Interviewer: What is the target, and where does the binder meet it?

Designer: It is Lachesin from spiders of the Araneoidea, possibly a single domain of the protein. The site is built around two stretches of strand and their adjoining loops.

Interviewer: The target's sequence is: MGAYLCIAANGVLPSVSKRIILQVNFRPKIRVPNQLVGAASGSDVVLECRLEASPSPLTSWIRSEGIMLLNNRKYDITEEKNGYKINMKIKIYGLSEKDFGSYKCVAKNTLGEKEGFIRLYEIPPPTANPKVTQHYEVYLPRLRGK

The starting minibinder, 81 residues long, is: DEEEERLRREVIERIEALARELEKRGWEVERVKFERKGDNTYKLTIYAKNSDDDYLNISLPKASLEGIIVFLDRVLKDIAA

Co-folded model of the target and the binder:
């Protein structure tokens, strides 16, 4: 997409310039940065979908049962838009047993519809305090197949 | 500490098992980041890619070693199914 300048001059009137912006519309595309996510019961978690669409799509977050999630005290649903790029986020507060499982982000415009999938796994909260006295970073070997 | 060493071995074994299952399904594990964030608090991210350059990223932003083991067992069960 780019801007184009159209100029008209005829000696009778002042020069007129108009900017012409070429805009290409397309069906939504979705990328999910992290498809399998773990979090502890009682904690908060943020799930993310990144999408591209033009014209701007309708977006939603849906549970596996088809239930649409709405902004409230449990869910903080936000979007950050930069042109045709949209970063969809949902923050889920105070995870309980029913919150674990499948989530879907959906984007729909006049040209099509696309879905992204995330599975949220329950893990136990940190409860043991081993006798470790400092922060360190552990890098595990990269595992490779052919 | 003996218990911590045992848990680290169990984590490594599970990462290796997960990588083998992913490979069977066409996913190559490119990187594993395992960072200690505090007292018994870790972040684990596993990055995988298939032959079409699609990415599958597995994220555990905050967990104990025991939590990592539970997570990996759950993910492994789902992938192997």
């Amino acid at each position: 997409m780019g801007a184009y300048l159209c100029i008209a001059a005829n000696g009778v009137l002042p020069s007129v310039s108009k900017r012409i912006i070429l805009q290409v519309n397309f069906r939504p595309k979705i990328r999910v940065p992290n498809q399998l996510v773990g979090a502890a019961s009682g904690s908060d978690v943020v799930l993310e979908c990144r999408l591209e669409a033009s014209p701007s799509p309708l977006t939603s977050w849906i549970r596996s049962e088809g239930i649409m999630l709405l902004n409230n005290r449990k869910y903080d649903i936000t979007e950050e838009k930069n042109g045709y790029k949209i970063n969809m986020k949902i923050k889920i507060y105070g995870l309980s047993e029913k919150d674990f499982g499948s989530y879907k982000c959906v984007a729909k415009n006049t040209l099509g519809e696309k879905e992204g999938f995330i599975r949220l796994y329950e893990i136990p909260p940190p409860t043991a305090n081993p006798k470790v006295t400092q922060h360190y970073e552990v890098y595990l070997p990269r595992l490779r197949g052919k | 500490d003996e218990e911590e060493e045992r848990l680290r071995r169990e984590v490594i074994e599970r990462i290796e098992a997960l990588a083998r299952e992913l490979e069977k399904r066409g996913w190559e594990v490119e990187r594993v980041k395992f960072e200690r964030k505090g007292d018994n608090t870790y972040k684990l991210t596993i990055y995988a890619k298939n032959s079409d350059d699609d990415y599958l990223n597995i994220s555990l932003p905050k967990a104990s070693l025991e939590g990592i083991i539970v997570f990996l067992d759950r993910v492994l069960k789902d992938i192997a199914a």

How do they fit together?

Designer: The binder's third strand pairs with the target backbone from Gln35 to Gly38, while its second helix lies against the target's Arg119, Tyr121, Ile123 and Pro124. All structures and rankings here come from computation, with no measured affinity behind them. Each candidate is compared with its parent, the best design so far.

Interviewer: How does E23R/E30D fare?

Designer: It ranks about level, so the parent stays. Position 23 in the binder's first helix and position 30 in its first strand have no stable contact with the target before or after, although the binder settles into a different pose.

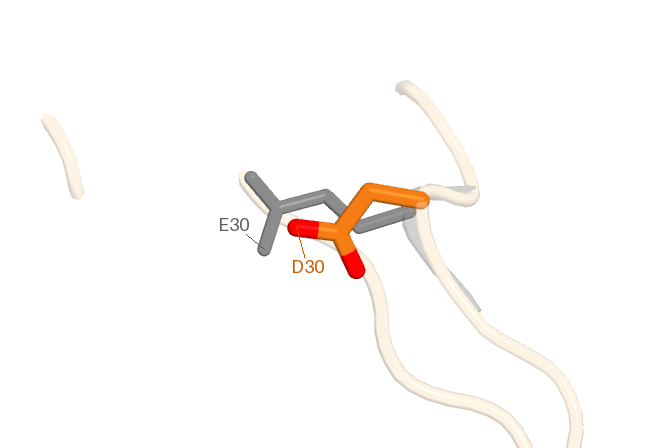
E30D, with no target residue near enough to draw; close-ups show old side chains in gray, new ones in orange and target residues in blue. The close-ups each come from a single predicted structure, whose polar contacts are dashed; the text goes by what most predictions agree on, which may be fewer bonds.

Interviewer: What about R74Q/D78W?

Designer: That ranks far lower. In the parent's second helix, Arg74 rests against the target's Tyr121, while Asp78 hydrogen-bonds to that tyrosine and forms a salt bridge with the target's Arg119. The candidate cannot be placed reliably on the target. Trading the acid for a bulky, neutral ring is a plausible cause, but the two changes are not separated.

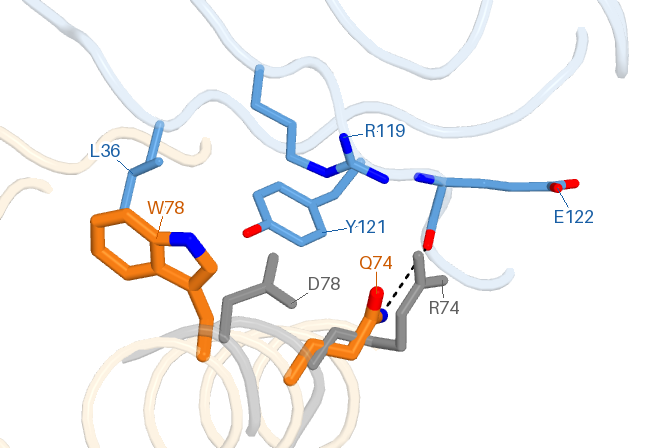
R74Q and D78W beside the target's Leu36, Arg119, Tyr121 and Glu122.

Interviewer: And F71L?

Designer: It falls far below the parent. The binder's Phe71 reaches from the second helix to the target's Val37, Gly38, Tyr121 and Ile123, bridging both stretches of the site. With leucine, no convincing complex emerges. Hydrophobicity alone seems insufficient, and the ring's broad face probably matters.

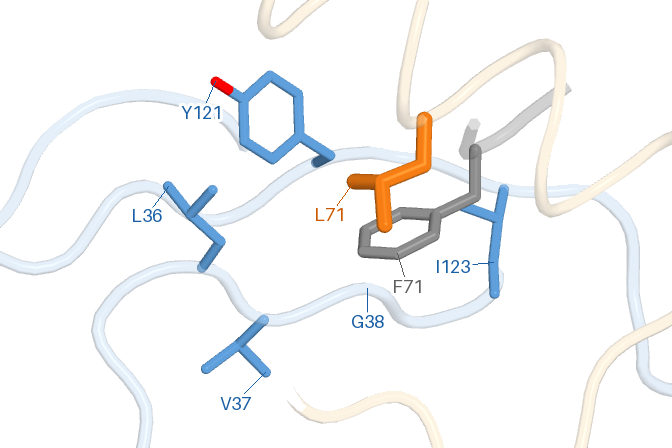
F71L among the target's Val37, Gly38, Tyr121 and Ile123.

Interviewer: What does E4F/F34L do?

Designer: The rank is essentially unchanged, and neither change is kept. Binder position 4, in the first helix, stays out of the interface. On the first strand, Leu34 sits against the target's Val138, which Phe34 only grazes. The binder's Asp78 also gains packing with the target's Arg119, while its Asn57 loses packing with the target's Asn34, for no net benefit.

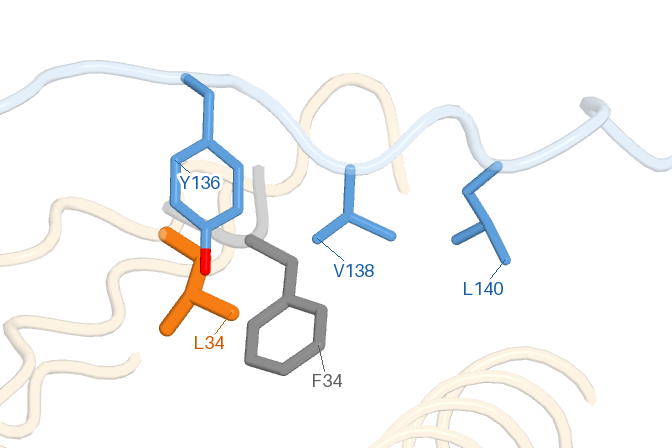
F34L near the target's Tyr136, Val138 and Leu140.

Interviewer: Where does I15L/R74K land?

Designer: It ranks higher and becomes the parent. The binder's Lys74 keeps arginine's packing against the target's Tyr121 and adds a hydrogen bond to the target backbone at Glu122. In the first helix, Leu15 gives up isoleucine's faint contact with the target's Leu140. The bond from lysine's flexible, amine-tipped side chain is the more visible explanation, though either change could contribute.

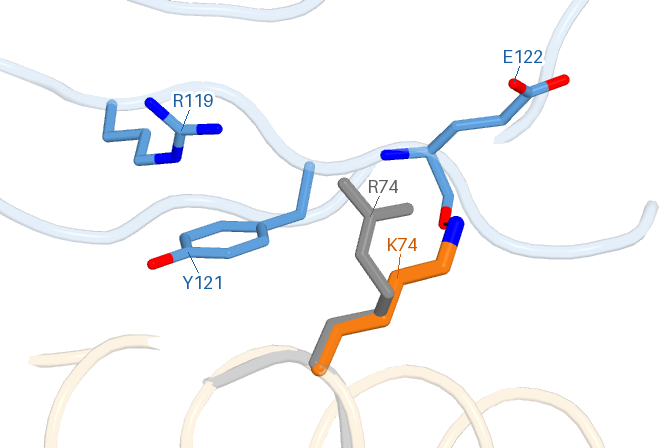
R74K with the target's Arg119, Tyr121 and Glu122.

Interviewer: How about N40W/S64G?

Designer: It roughly ties with the parent, which is retained. Both positions lie in binder loops. Asn40 skims the target's Pro126, whereas Trp40 lies against the target's Pro130. Gly64 loses most of serine's contact with Pro126, and the binder's Thr41 takes that up as the pose moves. These peripheral contacts appear interchangeable.

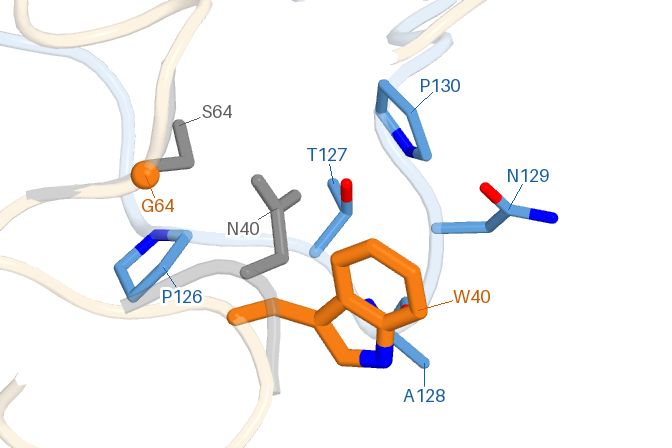
N40W and S64G along the target from Pro126 to Pro130.

Interviewer: What happens with V70Y/D78S?

Designer: The rank drops sharply. On the second helix, Tyr70 keeps valine's contact with the target's Pro124 and adds its Ile123, but the short, neutral Ser78 no longer holds the target's Arg119 or Tyr121. The binder shifts, losing among other contacts the hydrogen bond from its Lys74. Either the missing acid or the added bulk could be responsible.

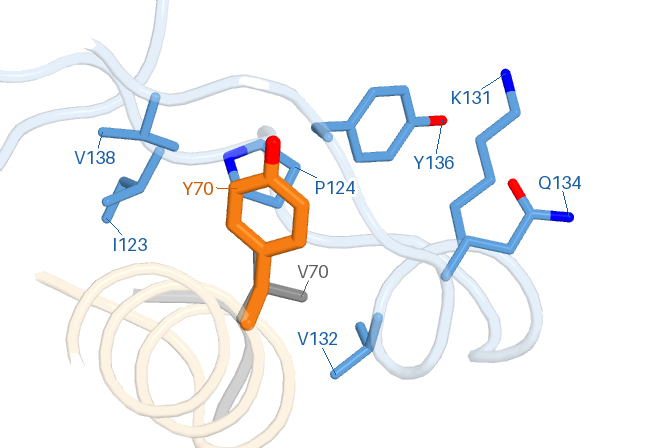
V70Y with target residues including Ile123 and Pro124.

Interviewer: And L56Y?

Designer: It ranks lower. The parent's Leu56, on the third strand, nestles against the target's Gln35 and Leu36. Tyrosine keeps only the Leu36 contact, and new packing between that leucine and the binder's Val75 does not compensate. A compact, branched side chain seems to fit here better than a long, flat one.

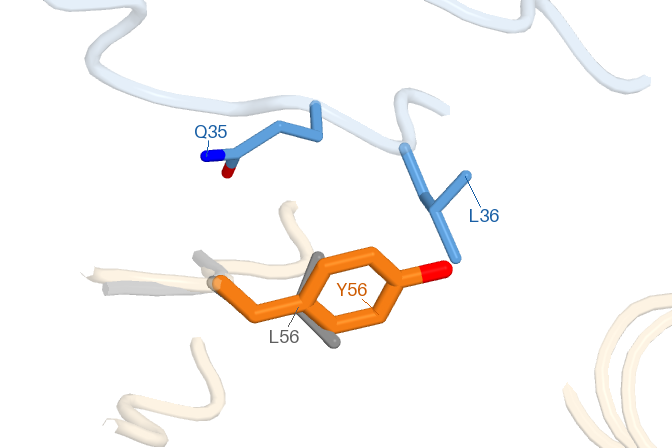
L56Y beside the target's Gln35 and Leu36.

Interviewer: What comes of L56S/A63M?

Designer: A much lower rank, with no dependable pose. Serine is probably too small and polar to replace the binder's Leu56 against the target's Gln35 and Leu36. Methionine may also crowd the loop where the binder's Ala63 just brushes the target's Ile123 and Pro126. Their shares of the loss are unknown.

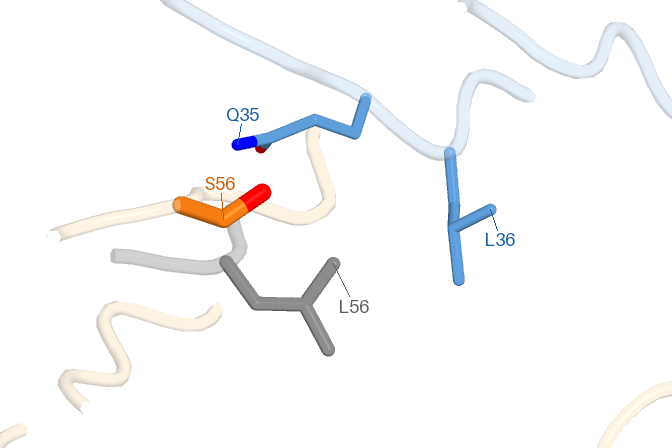
L56S with the target's Gln35 and Leu36.

Interviewer: How does A63V do on its own?

Designer: It ranks far lower. Valine presses against the target's Ile123, which alanine hardly reaches, and the binder's Phe71 and Val75 gain contact with the target's Leu36. Yet the binder's Asn57 and Ser64 lose their packing with the target's Asn34 and Pro126, respectively. A branched residue in this loop may disturb the surrounding fit, so added contact need not help.

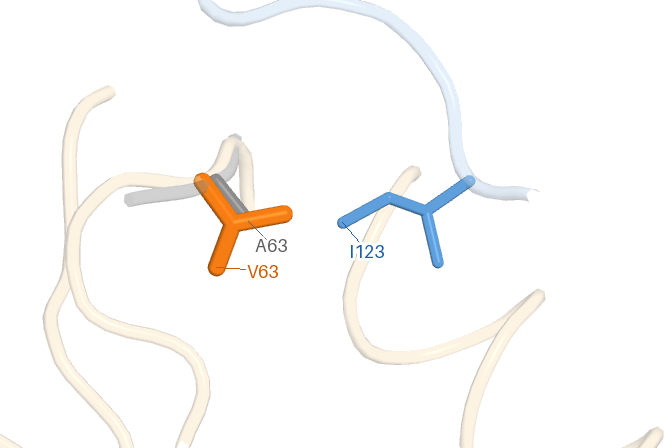
A63V next to the target's Ile123.

Interviewer: What about L56N/S59L?

Designer: That pair ranks lower. Both changes lie on the third strand. The polar Asn56 keeps the target's Gln35 but lets go of its Leu36. Leu59, like serine, touches the target's Asn34 and pairs with its backbone at Leu36 and Gly38. The binder's Tyr55 and Asn57 lose hydrogen bonds from their backbones to Gln35, although Asn57 gains one to the target's Pro33. This suggests a less favorable strand pairing.

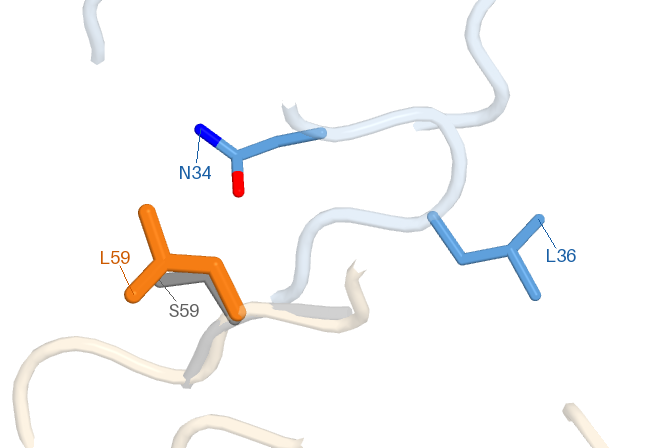
S59L beside the target's Asn34 and Leu36.

Interviewer: And Y55F/L60G?

Designer: It comes out far lower, and its placement is uncertain. The parent's Tyr55 leans on the target's Arg31 and bonds to its Gln35 through the backbone, which phenylalanine could in principle also do. Gly60 removes the leucine that covers the target's Gly38 and Ile123, and may loosen the third strand. That is the likelier cause, though it is not isolated.

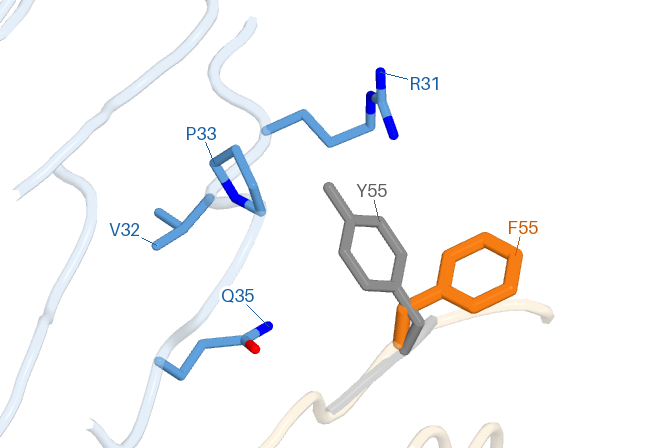
Y55F near the target's Arg31, Val32, Pro33 and Gln35.

Interviewer: How does N57D/D78E compare?

Designer: It ranks far below the parent, with no trustworthy pose. The binder's Asn57 hydrogen-bonds to the target backbone at Pro33, and aspartate lacks the amide donor for that. Glu78 keeps aspartate's charge but is longer, which may misalign it with the target's Arg119 and Tyr121. Both changes look conservative, yet together they are costly.

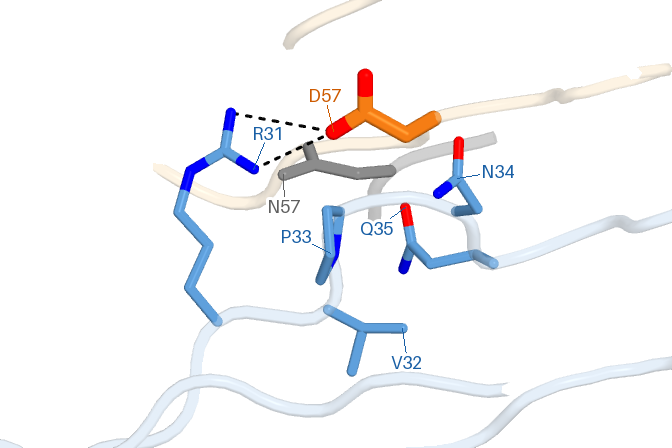
N57D alongside the target from Arg31 to Gln35.

Interviewer: What does S59L do alone?

Designer: It ranks higher and is carried forward. Binder position 59 still touches the target's Asn34 and pairs with its Leu36 and Gly38, so the contacts do not explain the gain. Leucine may bury more surface or steady the strand. The result also points to L56N as the liability in L56N/S59L.

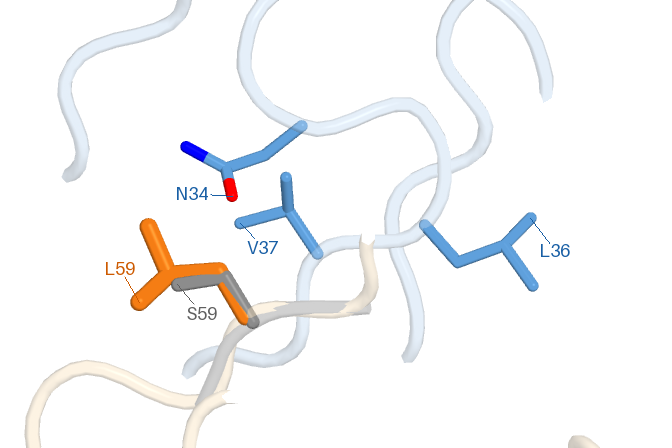
S59L with the target's Asn34, Leu36 and Val37.

Interviewer: Where does K37E/L60F stand?

Designer: Far lower, and without a well-defined complex. The binder's Lys37, on the first strand, has no lasting target contact, whereas its Leu60 fits against the target's Gly38 and Ile123. Phenylalanine may be too large for that space, although an effect of the charge reversal cannot be excluded.

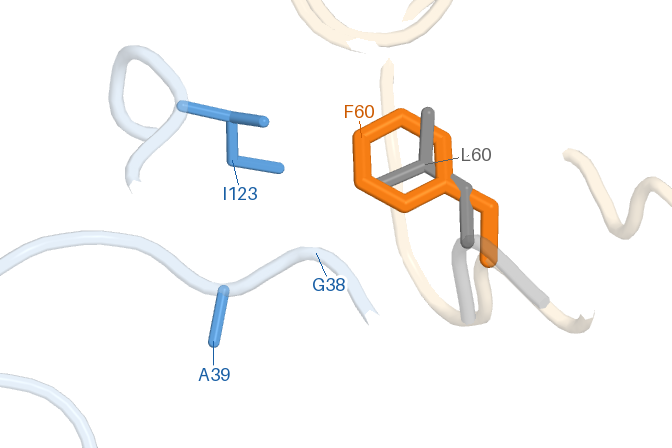
L60F by the target's Gly38, Ala39 and Ile123.

Interviewer: What about I58P/K62G?

Designer: The candidate ranks much lower. The binder's Ile58 lies against the target's Leu36, but proline only grazes it, and the neighboring Asn57 loses hydrogen bonds to the target's Pro33 and Leu36. Proline lacks an amide hydrogen and constrains the backbone, so it probably distorts the third strand. Binder loop position 62 makes only glancing contact with either residue in place.

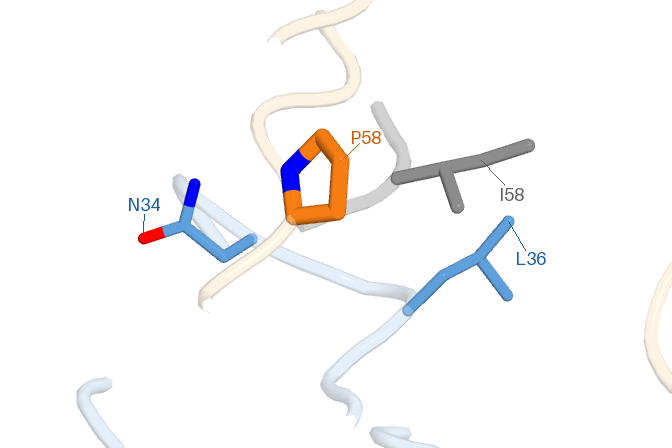
I58P near the target's Asn34 and Leu36.

Interviewer: And D78G?

Designer: It ranks far lower. Glycine loses the salt bridge to the target's Arg119, along with the hydrogen bond and packing at its Tyr121. This single change shows that the binder's Asp78 matters in itself, probably through those interactions, though glycine may also weaken the helix.

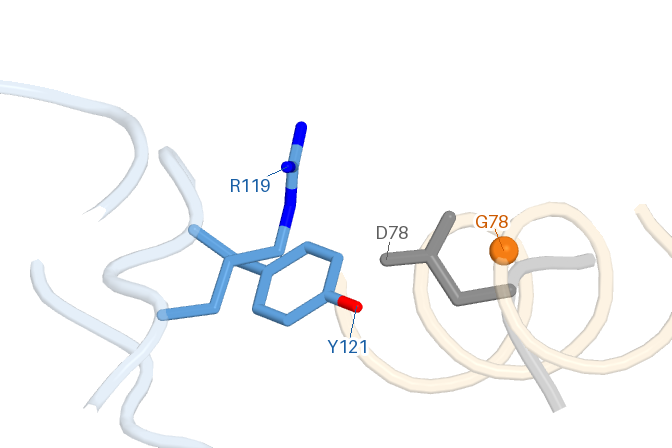
D78G with the target's Arg119 and Tyr121.

Interviewer: How does W27Y/Y55D fare?

Designer: It ranks higher, and both changes join the parent. Binder loop position 27 has no stable target contact either way. On the third strand, Asp55 keeps tyrosine's backbone hydrogen bond to the target's Gln35, which needs no ring. The pose moves, but these contacts neither explain the gain nor assign it to one change.

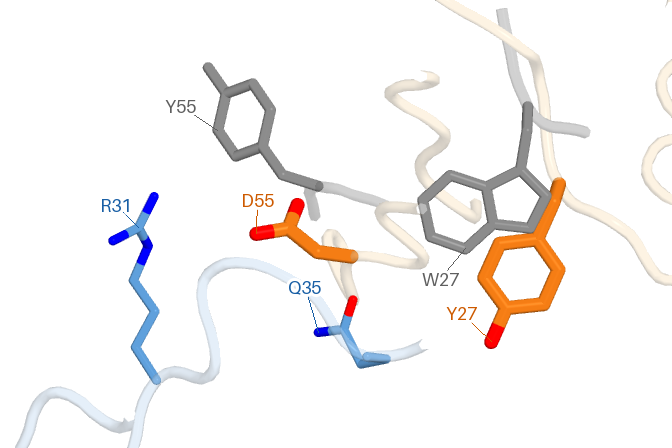
W27Y and Y55D with the target's Arg31 and Gln35.

Interviewer: What happens with T45Q/A63G?

Designer: It ranks higher and takes over as parent. Position 45, on the binder's second strand, stays outside the interface. The pose adjusts, and Gly63 just skims the target's Ile123, where alanine also brushes its Pro126. Since candidates with valine or methionine there rank far lower, this loop may prefer minimal bulk, but T45Q could contribute too.

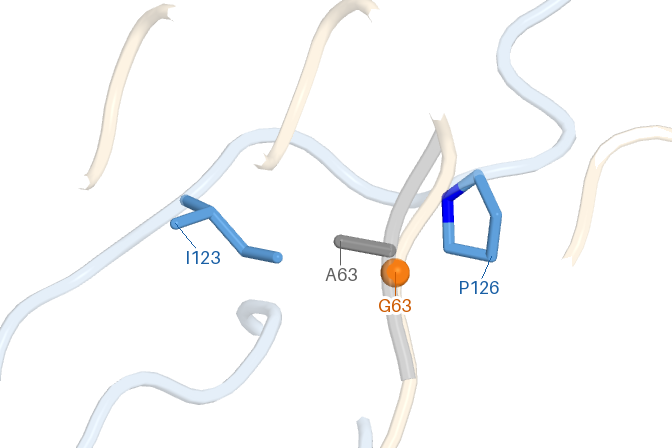
A63G near the target's Ile123 and Pro126.

Interviewer: Which design is best overall?

Designer: The one carrying I15L/W27Y/T45Q/Y55D/S59L/A63G/R74K. It ranks far higher than the start, and its interface is predicted with confidence. Its sequence is: DEEEERLRREVIERLEALARELEKRGYEVERVKFERKGDNTYKLQIYAKNSDDDDLNILLPKGSLEGIIVFLDKVLKDIAA

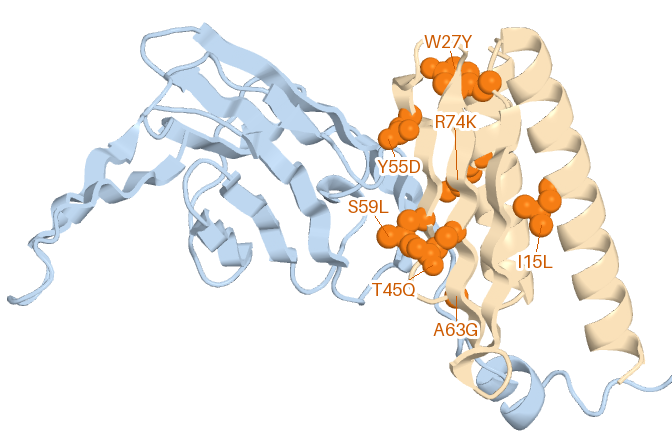
The whole final complex, with the target pale blue, the binder pale orange and side chains that differ from the start as orange spheres.

Interviewer: So what does this target want from a binder?

Designer: The predictions favor a regular strand at binder positions 55 to 60, paired with the target from Gln35 to Gly38. Along it, they favor Asn57 bonding to the target's Pro33, and aliphatic side chains: Leu56 and Ile58 against the target's Leu36, Leu59 beside its Asn34, and Leu60 over its Gly38 and Ile123. Position 55 bonds through its backbone and accepts aspartate.

On the binder's second helix, they favor aromatic Phe71 spanning the site and the short acid Asp78 engaging the target's Arg119 and Tyr121. Lys74 reaches the target backbone at Glu122, while Val70 and Val75 supply compact hydrophobic packing.

They disfavor removing Asp78, shrinking Phe71 to leucine, putting tyrosine or a small polar residue at 56, and adding bulk at 63. On the weaker evidence of paired changes, they also argue against aspartate at 57, proline at 58, and glycine or phenylalanine at 60.